The binder covered a largely nonpolar helical face of its target, a RimI-like ribosomal protein S18 acetylase from Bacteroidota, along with a neighbouring loop bearing acidic side chains. The binder was a nanobody, with residues numbered sequentially along the chain rather than by an antibody scheme.

Target sequence: MNIRKATPDDIIPLSVLFDAYRVFYKKKSDPEAAQNFLKERITQNDSEILVCETAEGILVGFTQLYPLFSSRRMQKLWLLNDLFVDQEYRGQGLSIQLIDRAKQLVGDTNACGMYLETEKSNFIGNALYPRAGFTHNANSNFYEWNASNY

Starting nanobody: QVQLVESGGGLVQAGGSLRLSCAASGRTFRFAAMGWFRQAPGKEREFVAAILSRSGKTYYADSVKGRFTISRDNAKNTVYLQMNSLKPEDTAVYYCAAAFVSMYPSLESLYAYWGQGTQVTVSS

In silico complex, binder last:
Amino acid sequence: MNIRKATPDDIIPLSVLFDAYRVFYKKKSDPEAAQNFLKERITQNDSEILVCETAEGILVGFTQLYPLFSSRRMQKLWLLNDLFVDQEYRGQGLSIQLIDRAKQLVGDTNACGMYLETEKSNFIGNALYPRAGFTHNANSNFYEWNASNY
Amino acid sequence: QVQLVESGGGLVQAGGSLRLSCAASGRTFRFAAMGWFRQAPGKEREFVAAILSRSGKTYYADSVKGRFTISRDNAKNTVYLQMNSLKPEDTAVYYCAAAFVSMYPSLESLYAYWGQGTQVTVSS
Repeated sequence: MNIRKATPDDIIPLSVLFDAYRVFYKKKSDPEAAQNFLKERITQNDSEILVCETAEGILVGFTQLYPLFSSRRMQKLWLLNDLFVDQEYRGQGLSIQLIDRAKQLVGDTNACGMYLETEKSNFIGNALYPRAGFTHNANSNFYEWNASNY
Repeated sequence: QVQLVESGGGLVQAGGSLRLSCAASGRTFRFAAMGWFRQAPGKEREFVAAILSRSGKTYYADSVKGRFTISRDNAKNTVYLQMNSLKPEDTAVYYCAAAFVSMYPSLESLYAYWGQGTQVTVSS
């Protein structure tokens, strides 16, 4: 199993994997829109994408990180926004391996760390992230404002 | 470029059998799943069967369960569909397809490559 940065040559198989991730979260399948979205993130340099590749060259997992900054630390910060492993490849520690590779990205970019959010009902994620070394922040509120209601 | 080539279609009497083959060729890429879809005249393309590359798990549409068997020869990168107890309603163009993901094997939109199709006609 090889954990590496995505390249432009990955865009087609990655877009299908990304679309499957979206369908898992109850979105309508649209591989063309997924491909266009990922092309734009790569072209705009808006994210870093790490992929999990089998010896046969099949992409079976990914994580996408968005750049942020901590104003109080005056340092770069990464948002671990997406983490997904194909159901057939679960139970092999691939999510931990992807997170460990994301920690290398943090080091390589001189960032101060990673941030993520997940729903309280995400029992799998809420068990995974402490094992991966994340600390739960119970002292902060998270607020959203939706432009579509404006 | 990946190419999928179907073979084994034809005319058969009701109750008969056919075996379809699909050979995948191209550069070094391999697929996470391969499957069969079919389209009868005037109808939308529908899922028939799929097989996952790693586990070998198989999936079938309810209309073909117990009559059709999908199998794969990983060494030849070839998938087969054994069709038994054929009915006139099985008459369609059968398409081989390949996917880069193992999930949602009946979801047509996740299949990236498609063959040209092979005609199966079941006479009454």

The nanobody's CDR3 loop lay along the helical face, from target Pro13 to Phe24, and reached the loop at target Asp86 to Glu88. Its CDR2 also met Glu88. All structures and effects described here were computed, and none was confirmed by experiment. Each design was compared with the current lead, initially the starting nanobody.

## Design 1: positions 32, 54 and 102

Proline in place of Ala32 (CDR1), lysine in place of Arg54 (CDR2) and aspartate in place of Ser102 (CDR3) made predicted affinity much lower. No reliable pose emerged. Ala32 had grazed target Ile58, while Arg54 and Ser102 had hydrogen-bonded to target Glu88 and Asp86, respectively. Aspartate may have been repelled by these acids, but the replacements were not tested separately.

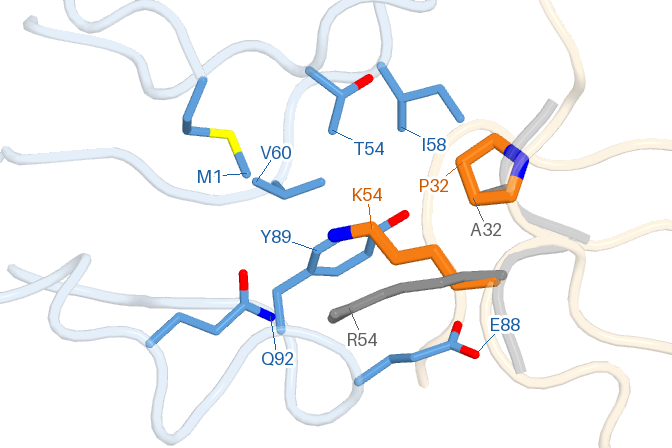
Lys54 and Pro32, laid onto the earlier pose near target Ile58, Glu88 and Tyr89, with old side chains gray, new ones orange and target residues blue. These views use one predicted model apiece and draw its polar contacts as dashes; only those that persist from model to model count as bonds in the text.

## Design 2: positions 52, 107 and 110

With histidine in place of Leu52 in CDR2, plus methionine in place of Leu107 and phenylalanine in place of Leu110 in CDR3, predicted affinity was essentially unchanged. His52 still rested against target Glu88. Met107 kept target Val23 but lost Ser29, and Phe110 extended its helix contacts to Val23. Binder Ser55 and Tyr104 each lost a backbone hydrogen bond, so gains and losses may have cancelled. The starting nanobody remained the current lead.

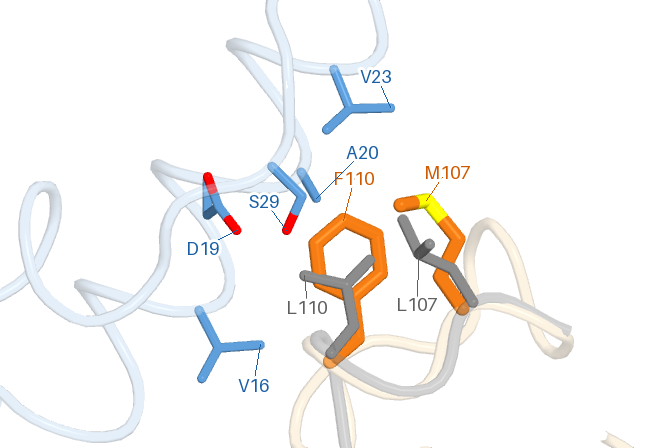
Phe110 and Met107 with target Val16, Asp19, Ala20, Val23 and Ser29.

## Design 3: position 110

Threonine in place of Leu110 lowered predicted affinity sharply. The leucine had covered target Val16, Asp19 and Ala20, and the variant could not be placed with confidence. Threonine was probably too short and polar for this stretch of helix.

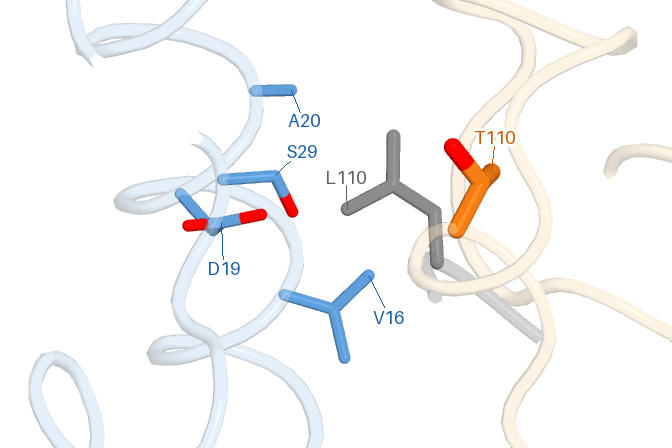
Thr110 with target Val16, Asp19 and Ala20.

## Design 4: positions 104, 107 and 109

Valine in place of Tyr104, phenylalanine in place of Leu107 and tryptophan in place of Ser109, all in CDR3, gave far lower predicted affinity. Tyr104 and Leu107 had shared target Val23, and Ser109 had hydrogen-bonded to target Ser29. Without a dependable pose, lost contacts could not be distinguished from crowding.

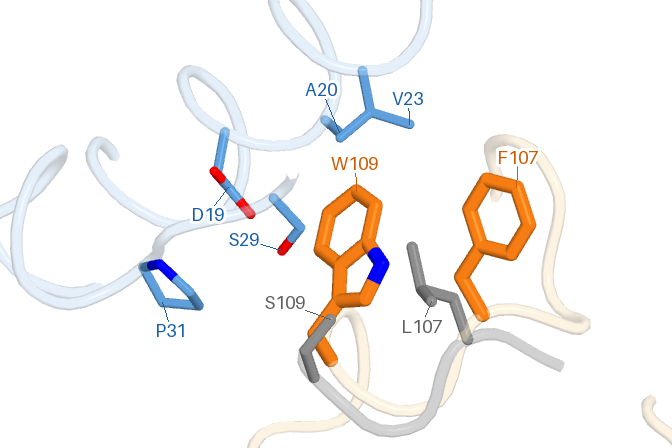
Trp109 and Phe107 with target Val23, Ser29 and Pro31.

## Design 5: position 104

Predicted affinity was higher with phenylalanine in place of Tyr104. The ring stayed against target Val23 and Phe24 and now reached Ala20, although the hydrogen bond to the Phe24 backbone disappeared and binder Met103 left target Phe84. Removing the hydroxyl may have let the ring settle better on this nonpolar patch. This design became the current lead.

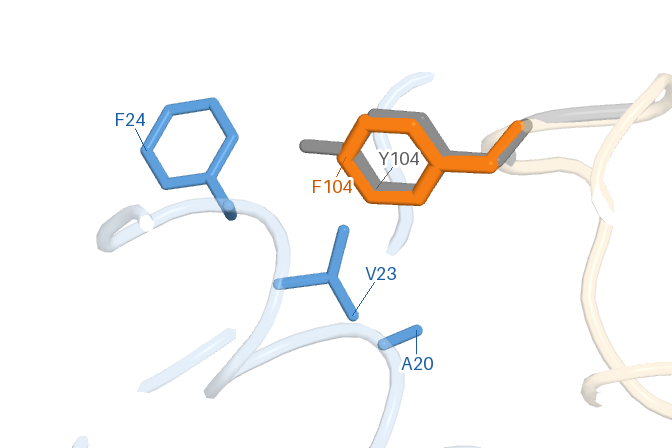
Phe104 in place of tyrosine, with target Ala20, Val23 and Phe24.

## Design 6: position 104

Methionine in place of Phe104 left predicted affinity much lower, and the pose uncertain. Methionine is hydrophobic too, but its flexible chain presumably could not match the flat ring's fit against target Ala20, Val23 and Phe24.

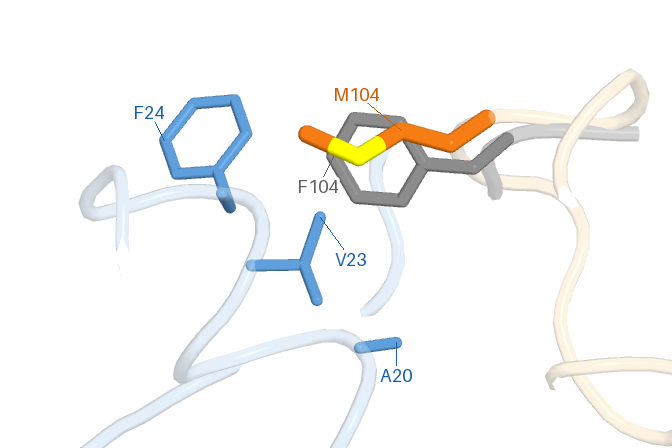
Met104 with target Ala20, Val23 and Phe24.

## Design 7: position 101

Tryptophan in place of Val101 in CDR3 brought a large drop in predicted affinity. Valine had nestled among target Val16, Leu17 and Ala20. No trustworthy pose was found for the variant, and the likely reason was too little room for so bulky a side chain.

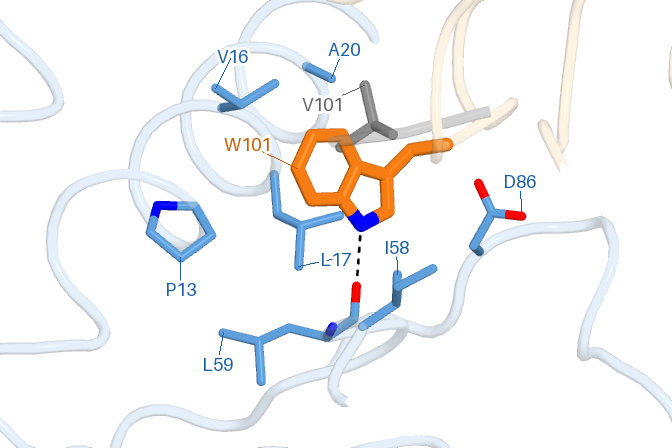
Trp101 with target Val16, Leu17, Ala20 and their neighbours.

## Design 8: position 107

With isoleucine in place of Leu107, predicted affinity was lower. Leucine had sat firmly against target Val23 and Ser29, which isoleucine only brushed. New contacts of binder Arg54 with target Glu88 and binder Met103 with target Phe84 did not compensate. Isoleucine branches closer to the backbone, so shape seemed to matter even at equal size.

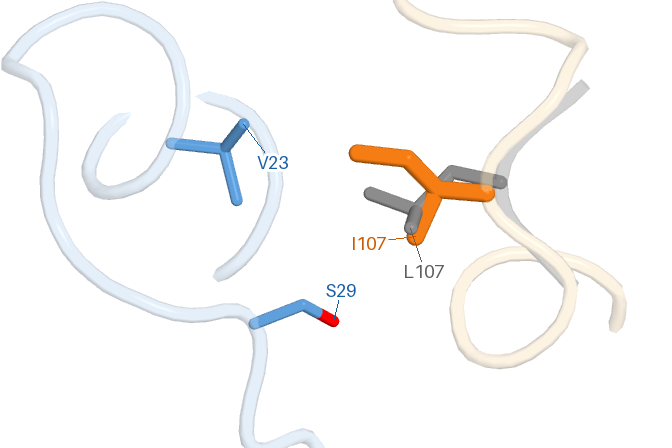
Ile107 with target Val23 and Ser29.

## Design 9: position 52

Proline in place of Leu52 sent predicted affinity far lower. The leucine had leaned on target Glu88, and the variant had no well-defined pose. Proline restricts the backbone and may have distorted CDR2.

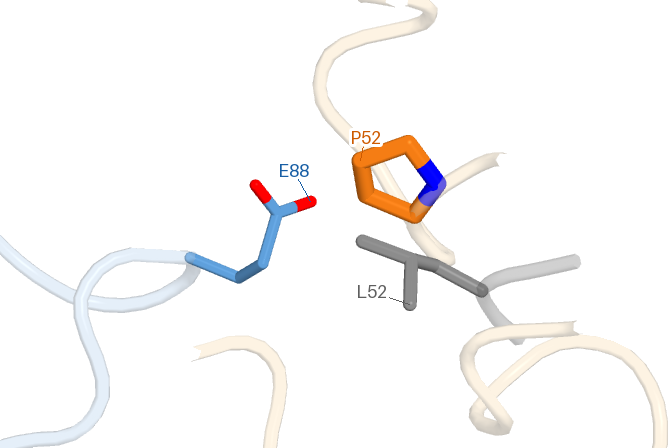
Pro52 with target Glu88.

## Design 10: position 107

Predicted affinity fell steeply with tyrosine in place of Leu107. The complex could not be modelled reliably, but a rigid ring may have fitted poorly where leucine had met target Val23 and Ser29.

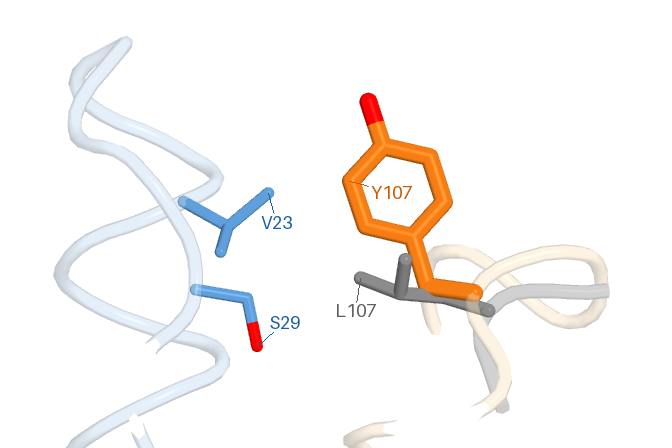
Tyr107 with target Val23 and Ser29.

## Design 11: position 54

Tryptophan in place of Arg54 resulted in lower predicted affinity. In the current lead, arginine had lain against target Tyr89, whereas the variant's placement was uncertain. A flexible, positive side chain plausibly suited the area beside target Glu88 better.

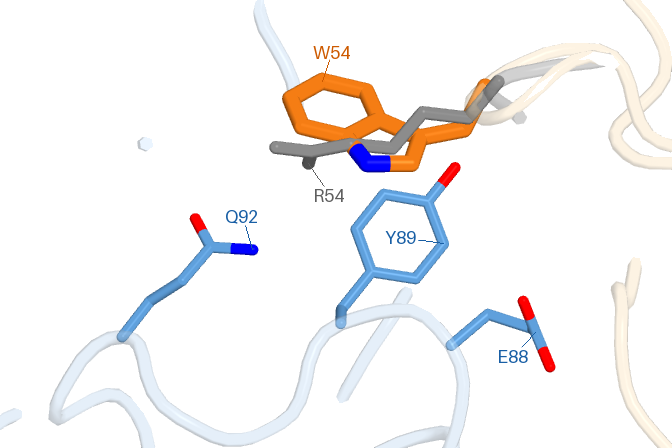
Trp54 with target Glu88, Tyr89 and Gln92.

## Design 12: position 107

Alanine in place of Leu107 made predicted affinity much lower and left no convincing pose. A methyl group probably could not reach target Val23. Taken with the isoleucine and tyrosine designs, this suggested narrow limits on size and shape here.

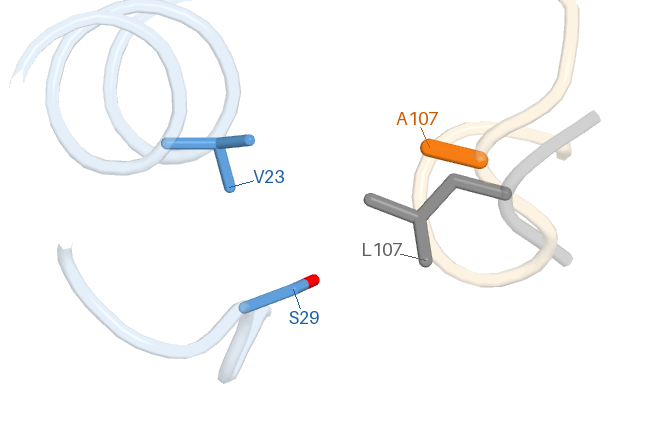
Ala107 with target Val23 and Ser29.

## Design 13: position 52

With aspartate in place of Leu52, predicted affinity was far lower. The pose was unresolved, but the replacement would have put a negative charge where leucine had touched target Glu88, making repulsion a reasonable explanation.

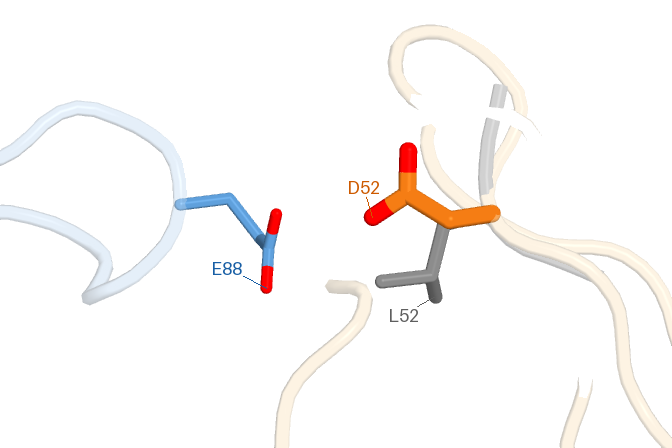
Asp52 with target Glu88.

## Design 14: position 112

Threonine in place of Ala112 in CDR3 made predicted affinity much higher. Alanine had made no consistent contact, while threonine lightly touched target Ile12 and Val16, and binder Met103 regained target Phe84. Such modest contacts did not fully explain the gain, so threonine may also have steadied the loop. This design, carrying Phe104 and Thr112, became the current lead.

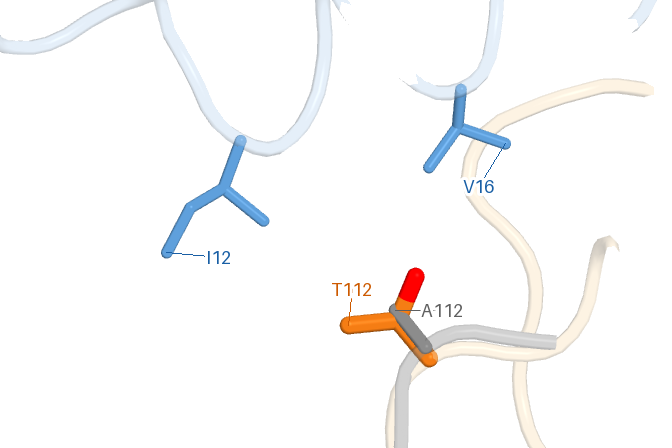
Thr112 with target Ile12 and Val16.

## Design 15: positions 55, 102 and 110

Threonine in place of Ser55 (CDR2), with asparagine in place of Ser102 and aspartate in place of Leu110 (CDR3), lowered predicted affinity greatly. No credible pose remained. The serines had hydrogen-bonded to target Glu88 and Asp86, respectively. Aspartate would have brought charge to the nonpolar patch beside target Asp19, though its share of the loss was unknown.

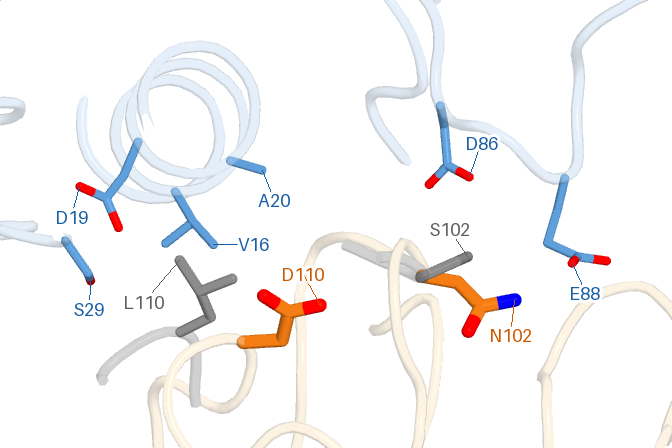
Asn102 and Asp110 with target Val16, Asp19, Asp86 and Glu88.

## Design 16: position 104

Predicted affinity was much lower with valine in place of Phe104. Valine kept target Val23 and Phe24 but lost Ala20. Binder Phe100 lost target Pro13 and Val16, and binder Val101 lost Ala20, despite new contacts from binder Ser102 and Met103. The aromatic ring apparently helped to seat the rest of CDR3.

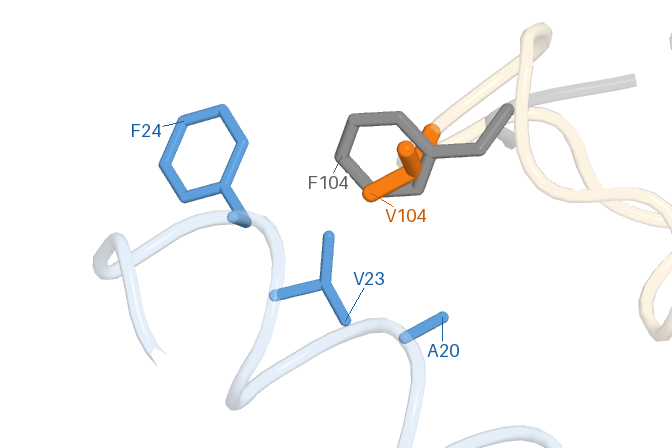
Val104 with target Ala20, Val23 and Phe24.

## Design 17: positions 29, 99 and 103

Serine in place of Phe29 (CDR1), with serine in place of Ala99 and glutamine in place of Met103 (CDR3), gave higher predicted affinity. Binder position 29 gave up faint contacts with target Glu56 and Ile58, while Ser99 began to graze target Val16. Gln103 lost methionine's contacts with target Phe24 and Asp86 but kept Phe84 and Gln87. Both Gln103 and binder Ser102 gained backbone hydrogen bonds with target Gln87. These may have helped, although no replacement could be credited alone. All three were kept.

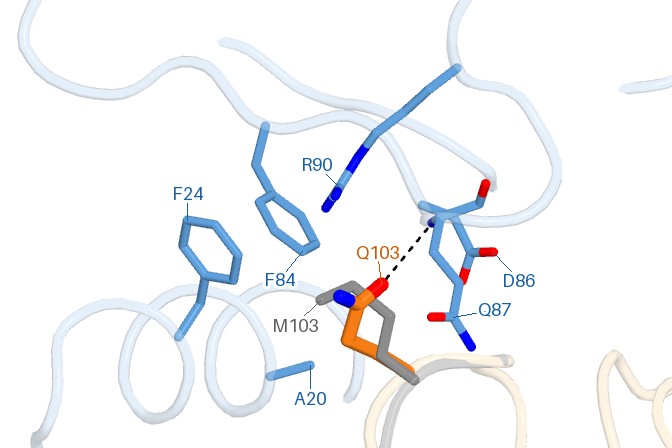
Gln103 with target Phe24, Phe84, Asp86 and Gln87.

## The resulting nanobody

Design 17 was the best overall, carrying Ser29, Ser99, Gln103, Phe104 and Thr112. Its modelled interface was confident, and its predicted affinity was far higher than at the start.

Final nanobody: QVQLVESGGGLVQAGGSLRLSCAASGRTSRFAAMGWFRQAPGKEREFVAAILSRSGKTYYADSVKGRFTISRDNAKNTVYLQMNSLKPEDTAVYYCAASFVSQFPSLESLYTYWGQGTQVTVSS

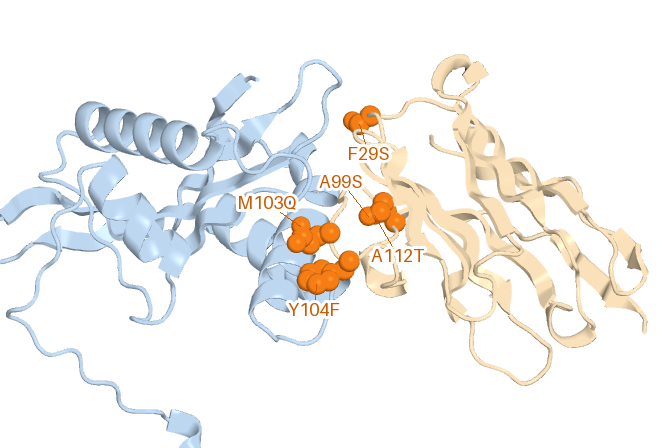
The final complex, with the target pale blue, the binder pale orange and side chains that differ from the start as orange spheres.

## What this target asked of a binder

On the helical face, the predictions favored nonpolar side chains of particular shapes. These were binder Phe100 over target Pro13, a compact Val101 against Val16, Leu17 and Ala20, and Phe104 on Ala20, Val23 and Phe24. Leucine suited binder positions 107 and 110, with methionine and phenylalanine, respectively, tolerated in one combined design. Threonine was preferred to alanine at the edge, at position 112.

At the target's Asp86 to Tyr89 loop, the favored design offered hydrogen bonds from binder Arg54, Ser55, Ser102 and Gln103, with Leu52 beside Glu88. Binder Ser109 added a bond to target Ser29.

The predictions argued against aspartate or proline at binder position 52, tryptophan at 54 or 101, losing the ring at 104, isoleucine, alanine or tyrosine at 107, and a short polar side chain at 110.